User: The target is the universal stress protein from Neisseria: MNEYKNILVGIDGSPQAEAALNKATAIAQRNGARLTIVHIVEEIKSYRAAAFDDGTQIKFQDQAQELVNGCAKRCVESGCTDVICIVEKGNPKALLAVDIPAREKVDLIVTGATGLNAFERLMIGSCASYIIEHAKADVLVVRN

The starting nanobody, numbered sequentially along its chain, is: EVQLVESGGGLVQAGGSLRLSCVASGITLKGLATAWYRQPPGNERDWVATIGRRFKVDADSVKGRFTVSRDNAKNTLYLQMNSLEPEDTATYYCWDNRNGIWGQGTLVTVSS

Predicted complex (target, then binder):
């Protein structure tokens, strides 16, 4: 039974996002679904980078592209071949929970429970909490 | 109605270069993940490279030597193959994931 057709996973380079990617890839394969890999460049980081160094903006874009290519490669190697990538600047909460899912017709959002700055005792990060509260699609929170 | 037609294969000396083309008709390649595979004699098809929306990736065995690209205006997928080695000898196929369609293949033979 194919329940999902377009699965979104948010990535940021953290181990938690990598676990979410692995789970989303497996689910996409089982469902014959498209995997939509999303990386959000936060506005504050982008603003700070531009203010300090002309070359920093280019380096930041290159790092984002390398991140999504690496994720896509691992998915393709595992047999998940219907992949798209999105790199977008903005607020990750609104973009991952609402804007991109509506635009791309996502029916499952897969996210790590925490991001890069997680403490061991925190169960659910602020981004994951926002997605759970505001998303119209099903949400899967991947724990370590 | 959907067709993928590969061309550009042939005999080439080791160290040489070759550019493969895959012309699509009946589908639009823009926005799709489309790929090159190869089948060495007596072996199964191996993934070579994929280009899709906002990514392109290649197998470790061809990294730095092969480049996948796409011309959306010509609806054509390309594979630039440099520094060819005898183990690159294979029939090369383009693949459309959305429709599950293979091309007919183009033979590349690399002599030592």
């Amino acid at each position: 039974m194919n329940e999902y057709k377009n699965i979104l996973v948010g990535i940021d380079g953290s181990p938690q996002a990598e676990a979410a990617l692995n789970k989303a890839t497996a689910i996409a394969q089982r469902n014959g679904a498209r995997l939509t890999i999303v990386h959000i460049v936060e506005e504050i980081k982008s603003y700070r980078a531009a203010a300090f160094d002309d070359g920093t903006q280019i380096k930041f874009q290159d790092q984002a592209q390398e991140l999504v290519n690496g994720c896509a490669k691992r998915c393709v190697e595992s047999g998940c071949t219907d992949v798209i990538c999105i790199v977008e600047k903005g607020n990750p909460k609104a973009l991952l929970a609402v804007d991109i899912p509506a635009r791309e017709k996502v029916d499952l959002i897969v996210t790590g429970a925490t991001g890069l700055n997680a403490f061991e005792r925190l169960m659910i990060g602020s981004c994951a909490s926002y997605i759970i509260e505001h998303a119209k699609a099903d949400v899967l929170v991947v724990r370590n | 109605e959907v067709q993928l037609v590969e061309s550009g294969g042939g005999l080439v000396q080791a160290g040489g270069s070759l550019r493969l083309s895959c012309v699509a008709s009946g589908i639009t390649l823009k926005g799709l993940a489309t790929a090159w595979y190869r089948q060495p004699p007596g072996n199964e098809r191996d993934w070579v490279a994929t280009i899709g929306r906002r990514f392109k990736v290649d197998a470790d065995s061809v990294k730095g030597r092969f480049t996948v690209s796409r011309d959306n205006a010509k609806n054509t997928l390309y594979l630039q193959m440099n520094s060819l080695e005898p183990e690159d000898t294979a029939t090369y196929y383009c693949w459309d994931n959305r429709n599950g369609i293979w091309g007919q293949g183009t033979l590349v033979t690399v002599s030592s």

Expert: All structures and outcomes here are computed predictions, with no experimental measurement behind them.

User: What happens with A33Q, R54A, F55Y and K56T in the nanobody?

Expert: This mutant ranks worse than the start, which remains the parent sequence. The binder shifts: its Gln33 hydrogen-bonds to the target's Thr81 backbone, but positions 54 and 56 lose their backbone bonds to target Gln65 and Asn69. Tyr55 loses phenylalanine's packing against target Val83 and Cys85, and the unedited Arg53 lets go of target Ile84, Cys85 and Glu104.

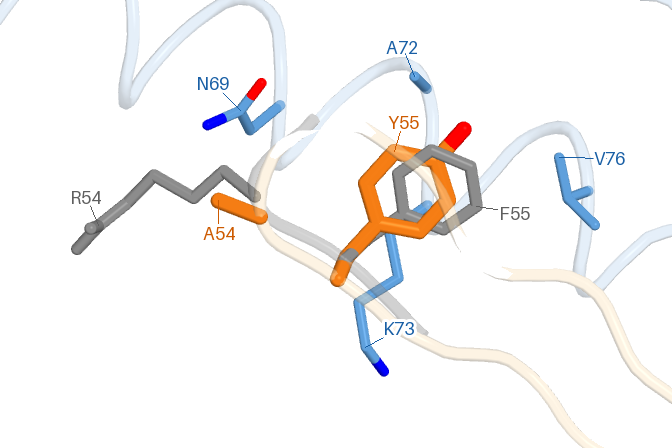
F55Y and R54A, with the old binder overlaid on the new pose: old side chains gray, new ones orange, and target Asn69, Ala72, Lys73 and Val76 blue. Each close-up shows one of several predicted models, with close polar atoms joined by dashes; only those that persist from model to model count as bonds in the text.

User: What about T50F, F55I, D58K and R98K?

Expert: The calculation strongly disfavors them. No reliable complex emerges, so the new contacts are unknown. Binder Phe55 had rested against target Ala72, Val83 and Cys85; losing that ring may hurt, as may placing Lys58 near the target's positive Lys73.

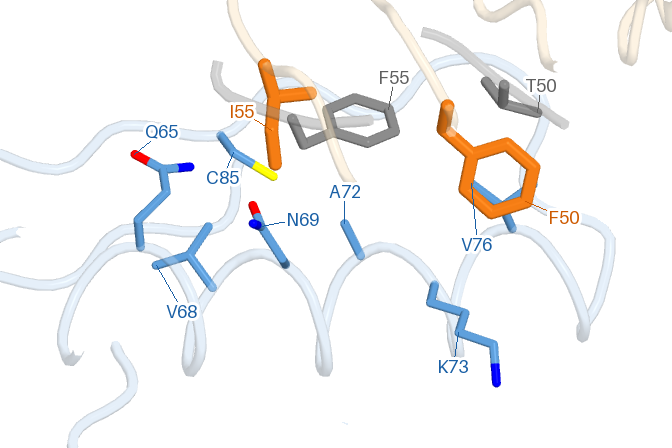
F55I and T50F, with target Ala72, Val76 and Cys85.

User: And G31R, R53K, F55K and D58L?

Expert: This mutant ranks far worse and cannot be placed with confidence. Lys55 would bring a charge to a hydrophobic patch, and Lys53 might not reproduce arginine's salt bridge to target Glu104, though neither explanation is tested separately.

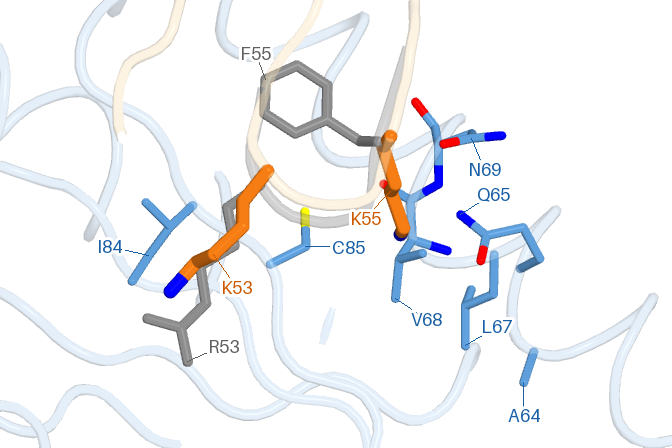
F55K and R53K overlaid on the earlier pose, near target Gln65, Ile84 and Cys85.

User: How do A33N, R54G, D58E and G100N fare?

Expert: They outperform the start in silico by a wide margin, and this becomes the parent sequence. Where alanine only grazed the target, binder Asn33 hydrogen-bonds to the backbone of target Thr81 and Val83. Gly54 gives up arginine's packing on target Cys85 and Val87 but keeps the backbone bond to Gln65. Binder Glu58 only brushes target Lys73, and binder Asn100 makes no lasting contact. The bonds from Asn33 plausibly help, but the credit belongs to the set.

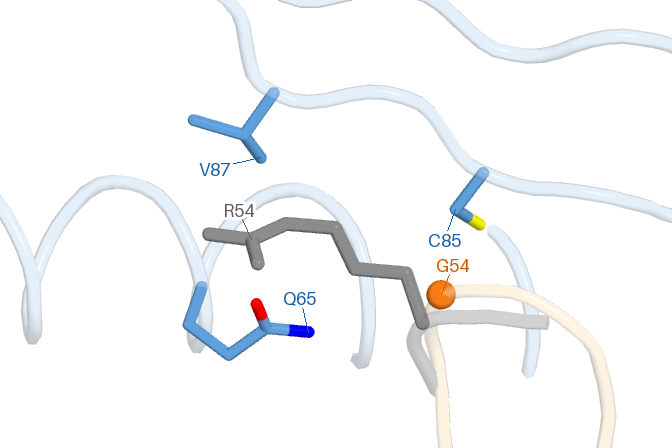
R54G, with target Gln65, Cys85 and Val87.

User: What do R53K, G54Y and N97S do?

Expert: They rank far below the new parent sequence, with no dependable binding geometry. Binder Arg53 had contacted target Ile84, Cys85 and Glu104, and binder Asn97 had bonded to target Thr81. The swaps may disturb both areas, and tyrosine may not accept the backbone shape glycine allows.

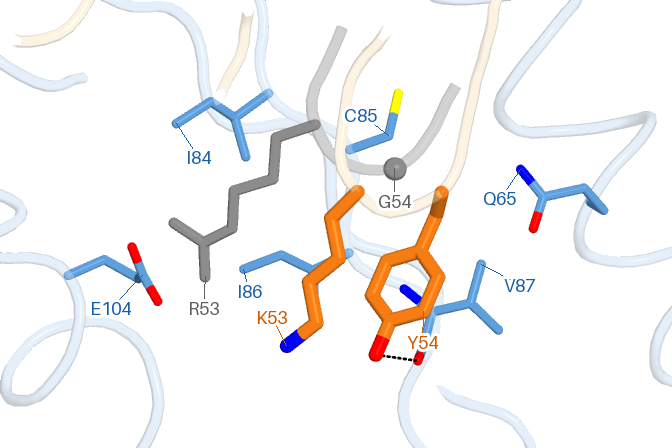
G54Y and R53K, with target Gln65, Cys85 and Glu104.

User: And R53L, G54T and K56R?

Expert: The mutant underperforms badly in silico. It docks differently, with Leu53 and Thr54 against target Glu66 and Arg56 making no stable contact. The backbone bonds to target Cys85, Gln65 and Asn69 disappear, along with the salt bridge, which leucine cannot form.

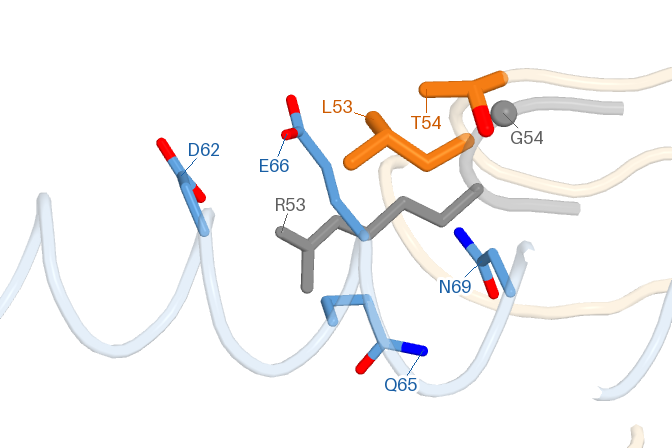
R53L and G54T near target Gln65 and Glu66, with the old binder overlaid on the new pose.

User: What comes of T50V, F55Y and W95D?

Expert: This combination ranks worse. Val50, like threonine, only skims target Val76, while Tyr55 packs in the hydrophobic patch and bonds to the target's Val83 backbone. However, Asp95 loses tryptophan's packing on target Thr81, and binder Asn97 releases that residue too, which may outweigh the added bond.

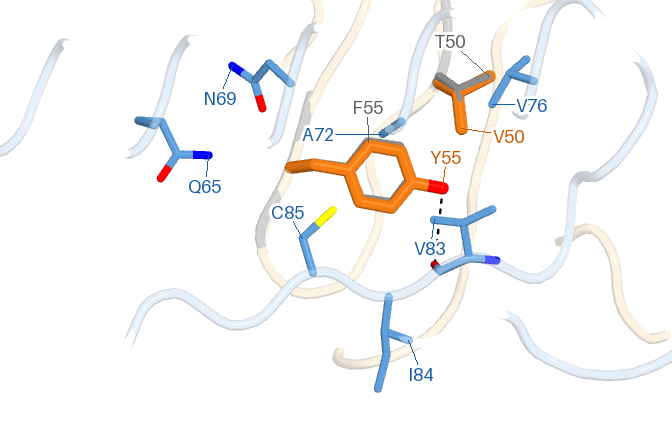
F55Y and T50V, with target Ala72, Val76 and Val83.

User: How about T34N and K56S?

Expert: The pair is disfavored by the calculation. Binder position 34 stays off the interface, while position 56 loses its backbone bond to target Asn69. The nanobody shifts, breaking its Asn33 bond to target Thr81 and its Arg53 packing on target Ile84. The contacts do not reveal which swap moves it.

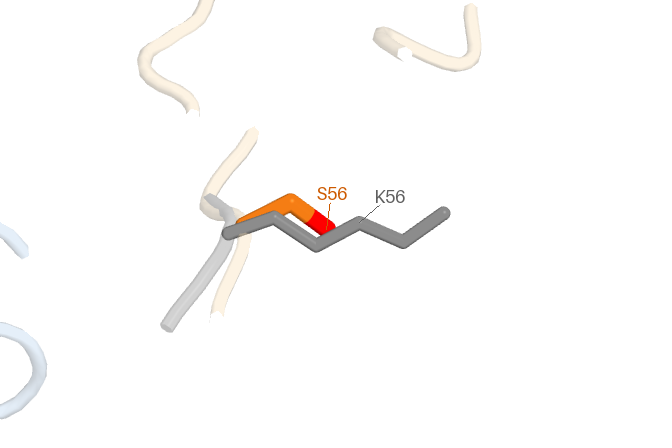
K56S, with the old binder overlaid on the new pose.

User: What about N33W, R53I, G54V and K56L?

Expert: These rank far worse, and the model finds no convincing arrangement. All the new side chains are hydrophobic. Removing the amide that bonds to target Thr81 and Val83, together with the charge that pairs with target Glu104, probably sacrifices useful polar contacts.

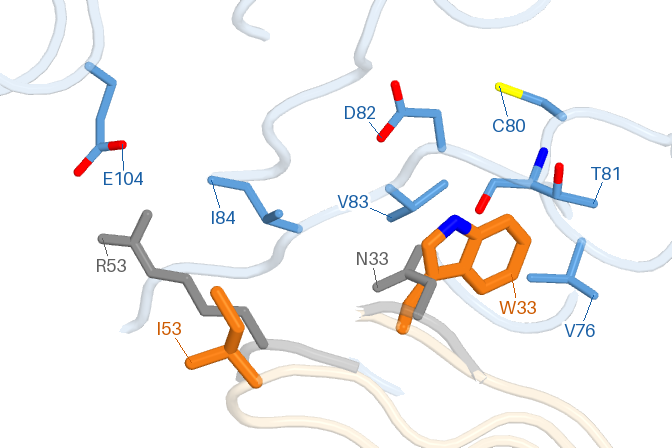
N33W and R53I overlaid on the earlier pose, near target Thr81, Val83 and Glu104.

User: And N33R, F55E, V57I and E58P?

Expert: The calculation heavily disfavors this mutant and leaves its placement uncertain. Glu55 would put a carboxylate against the target's nonpolar Ala72 and Val83. Proline might also distort the segment where binder Val57 had packed on target Asn69 and Lys73.

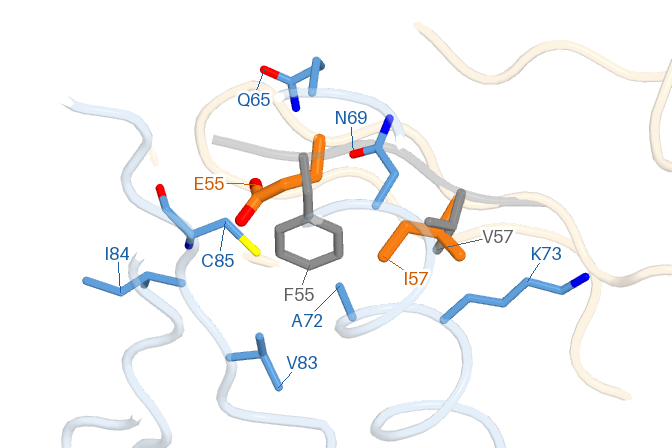
F55E and V57I overlaid on the earlier pose, near target Asn69, Ala72 and Lys73.

User: Where do R53L, G54Q, F55M and V57L land?

Expert: They rank far behind the parent sequence, without a trustworthy complex to inspect. Leu53 cannot pair with target Glu104, and flexible methionine may cover target Ala72, Val83 and Cys85 less well than a flat ring.

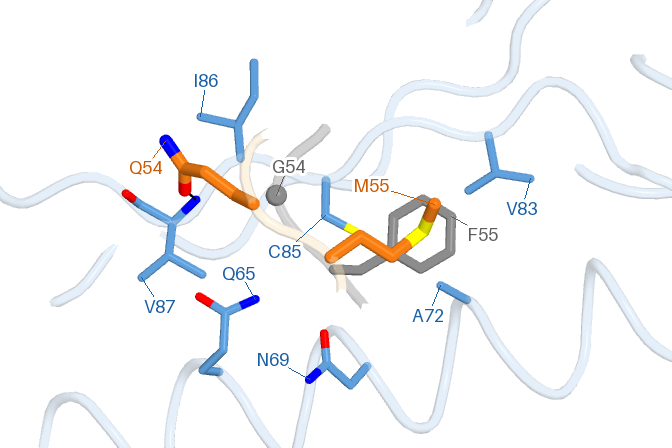
F55M and G54Q, with target Gln65, Ala72 and Cys85.

User: What happens with G31D, K56S and N99A?

Expert: This mutant ranks better and becomes the parent sequence. Asp31 gains a backbone hydrogen bond to target Arg34, whose positive charge may also suit an acidic neighbor. Binder Asn33 loses its bond to target Thr81 but now packs against Thr81, Asp82 and Val83. Ser56 only grazes target Asn69, and binder position 99 remains out of contact. K56S also appeared in a disfavored mutant, so its companions seem to matter.

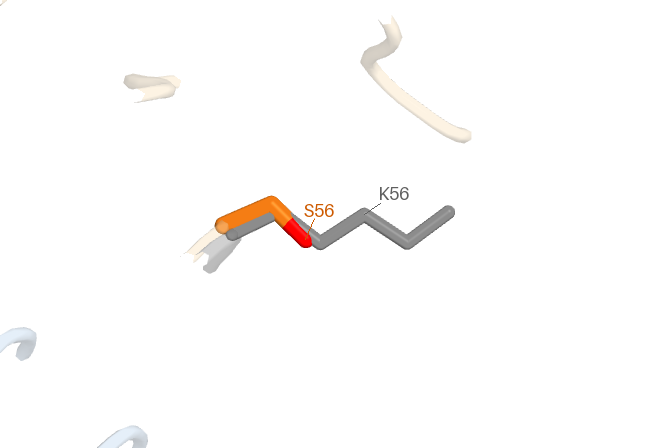
The K56S swap in the binder.

User: And N33Y, R53I and R98T?

Expert: They underperform severely in silico, and no credible docking results. Thr98 removes a positive charge near target Arg34, but any relief is apparently outweighed. Tyr33 may be too bulky for asparagine's place against target Asp82 and Val83, and Ile53 forfeits the salt bridge.

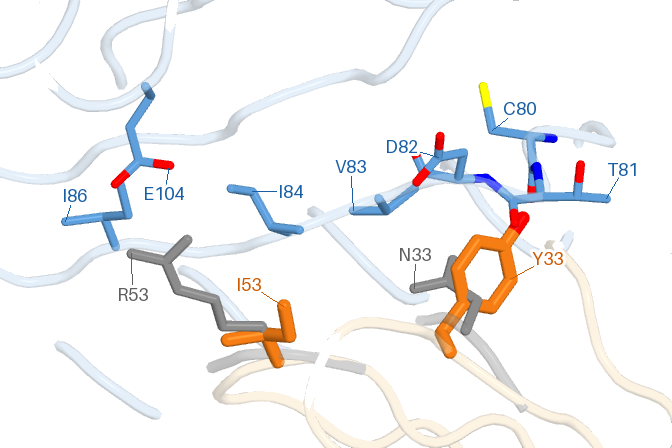
N33Y and R53I overlaid on the earlier pose, near target Asp82, Val83 and Glu104.

User: How do N33T and G54S compare?

Expert: They rank far worse. Thr33 keeps the bond to the target's Val83 backbone but loses the one to Asp82 and the surrounding packing. Ser54 still bonds to target Gln65 and adds packing on Cys85. Binder Asp31 and Glu58 lose their backbone bonds to target Arg34 and Lys73, suggesting that small swaps can loosen the wider interface.

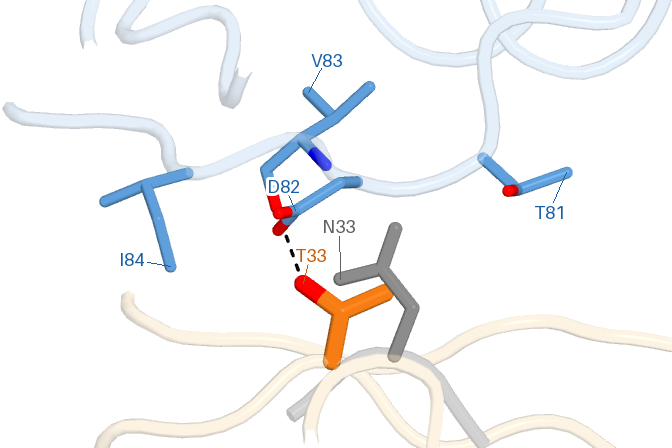
N33T, with target Thr81, Asp82, Val83 and Ile84.

User: What about N33T, G54N, F55V and S56Y?

Expert: The calculation disfavors this set. Asn54 bonds to target Gln65, Val55 still reaches the hydrophobic patch, and Tyr56 hardly meets target Asn69. Thr33 again lacks asparagine's packing, and binder Asn97 loses its bond to the target's Thr81 backbone, so the cost may lie around Thr81.

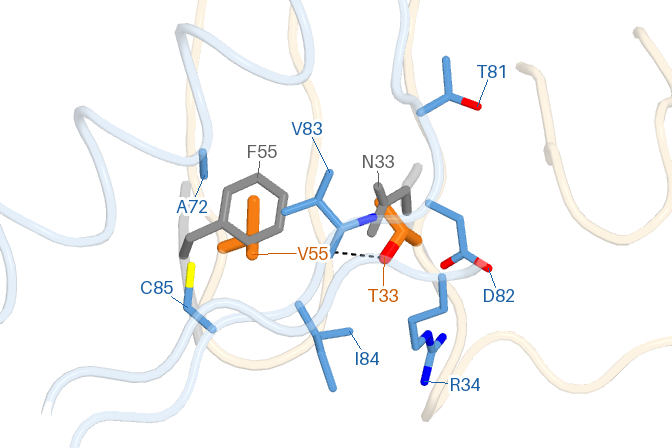
F55V and N33T, with target Ala72, Thr81 and Val83.

User: What do T34N and S56G give?

Expert: The calculation favors this mutant, making it the parent sequence. Asn34 has no persistent target contact, and Gly56, like serine, only brushes target Asn69. Binder Phe55 gains packing on target Ile84 and binder Arg98 no longer sits near target Arg34, although binder Asn97 loses a bond to target Thr81. The swapped residues' own contacts do not explain the gain, which may come from an adjustment of the loops.

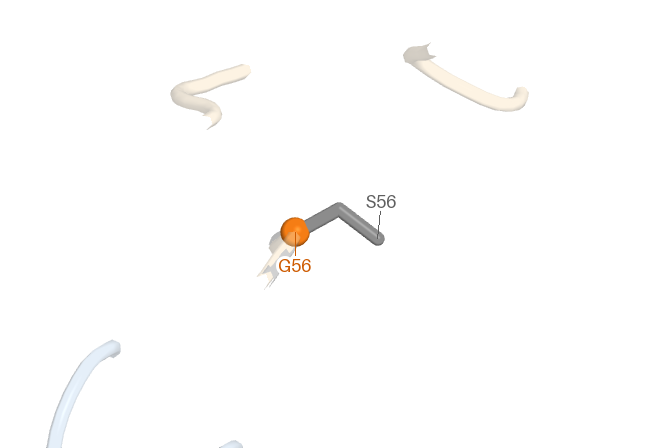
The S56G swap in the binder.

User: And T28I, N33I, F55Y and N97K?

Expert: This mutant underperforms the parent sequence in silico. Binder Ile28 stays off the interface, Tyr55 adds a bond to the target's Val83 backbone, and Lys97 contacts target Thr81 and Asp82. But Ile33 cannot make asparagine's hydrogen bond and packs only on target Asp82. Binder Asp31 and Trp95 also lose their holds on target Arg34 and Thr81, which may add to the cost.

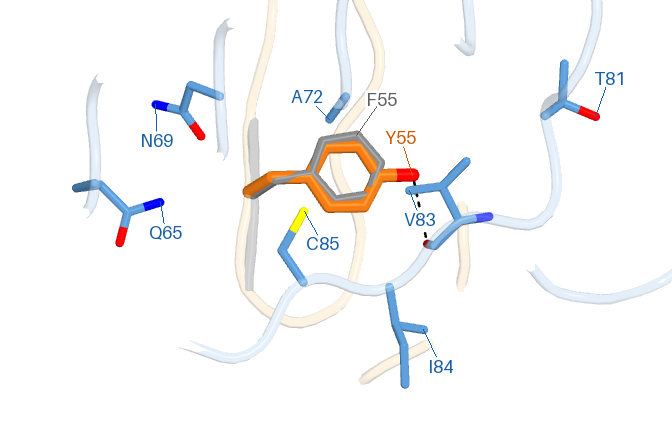
F55Y, with target Ala72, Val83, Ile84 and Cys85.

User: Which design is best overall?

Expert: The one carrying G31D, A33N, T34N, R54G, K56G, D58E, N99A and G100N ranks far better than the start and has a confidently predicted interface.

Its sequence is: EVQLVESGGGLVQAGGSLRLSCVASGITLKDLNNAWYRQPPGNERDWVATIGRGFGVEADSVKGRFTVSRDNAKNTLYLQMNSLEPEDTATYYCWDNRANIWGQGTLVTVSS

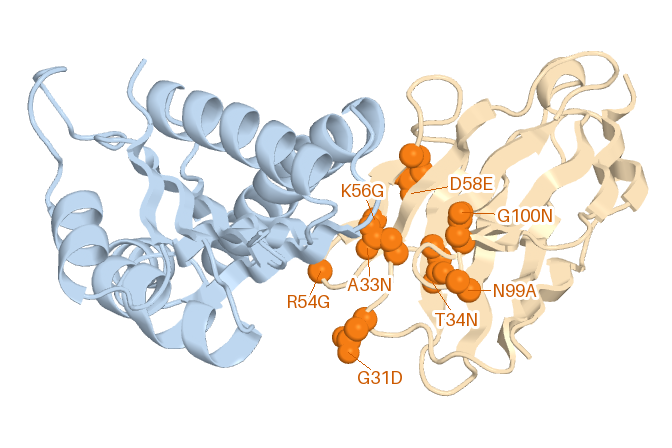
The whole final complex, with the target pale blue, the binder pale orange and side chains that differ from the start as orange spheres.

User: What does this target want from a binder?

Expert: The predictions favor hydrogen bonds and close packing along the target's Thr81 to Cys85 stretch. At binder position 33 they favor asparagine, a compact amide that reaches the target backbone. At 53 they favor arginine, which packs on target Ile84, pairs backbones with Cys85 and forms a salt bridge with Glu104. At 55 they favor phenylalanine, spanning the target's helix at Ala72 and its neighboring strand.

Around this core, the favored design has glycines at 54 and 56, Asp31 beside target Arg34, and Trp95 and Asn97 on target Thr81. Along the target helix, binder Trp47 covers Val76, while binder Val57 and Asp60 meet Lys73 through packing and a salt bridge.

The predictions argue against replacing Asn33 or Arg53, enlarging Gly54, putting a charge at 55, or trading contacts at target Thr81 for an extra hydrogen bond from Tyr55. Because every mutant combines swaps, these preferences are inferences from recurring patterns.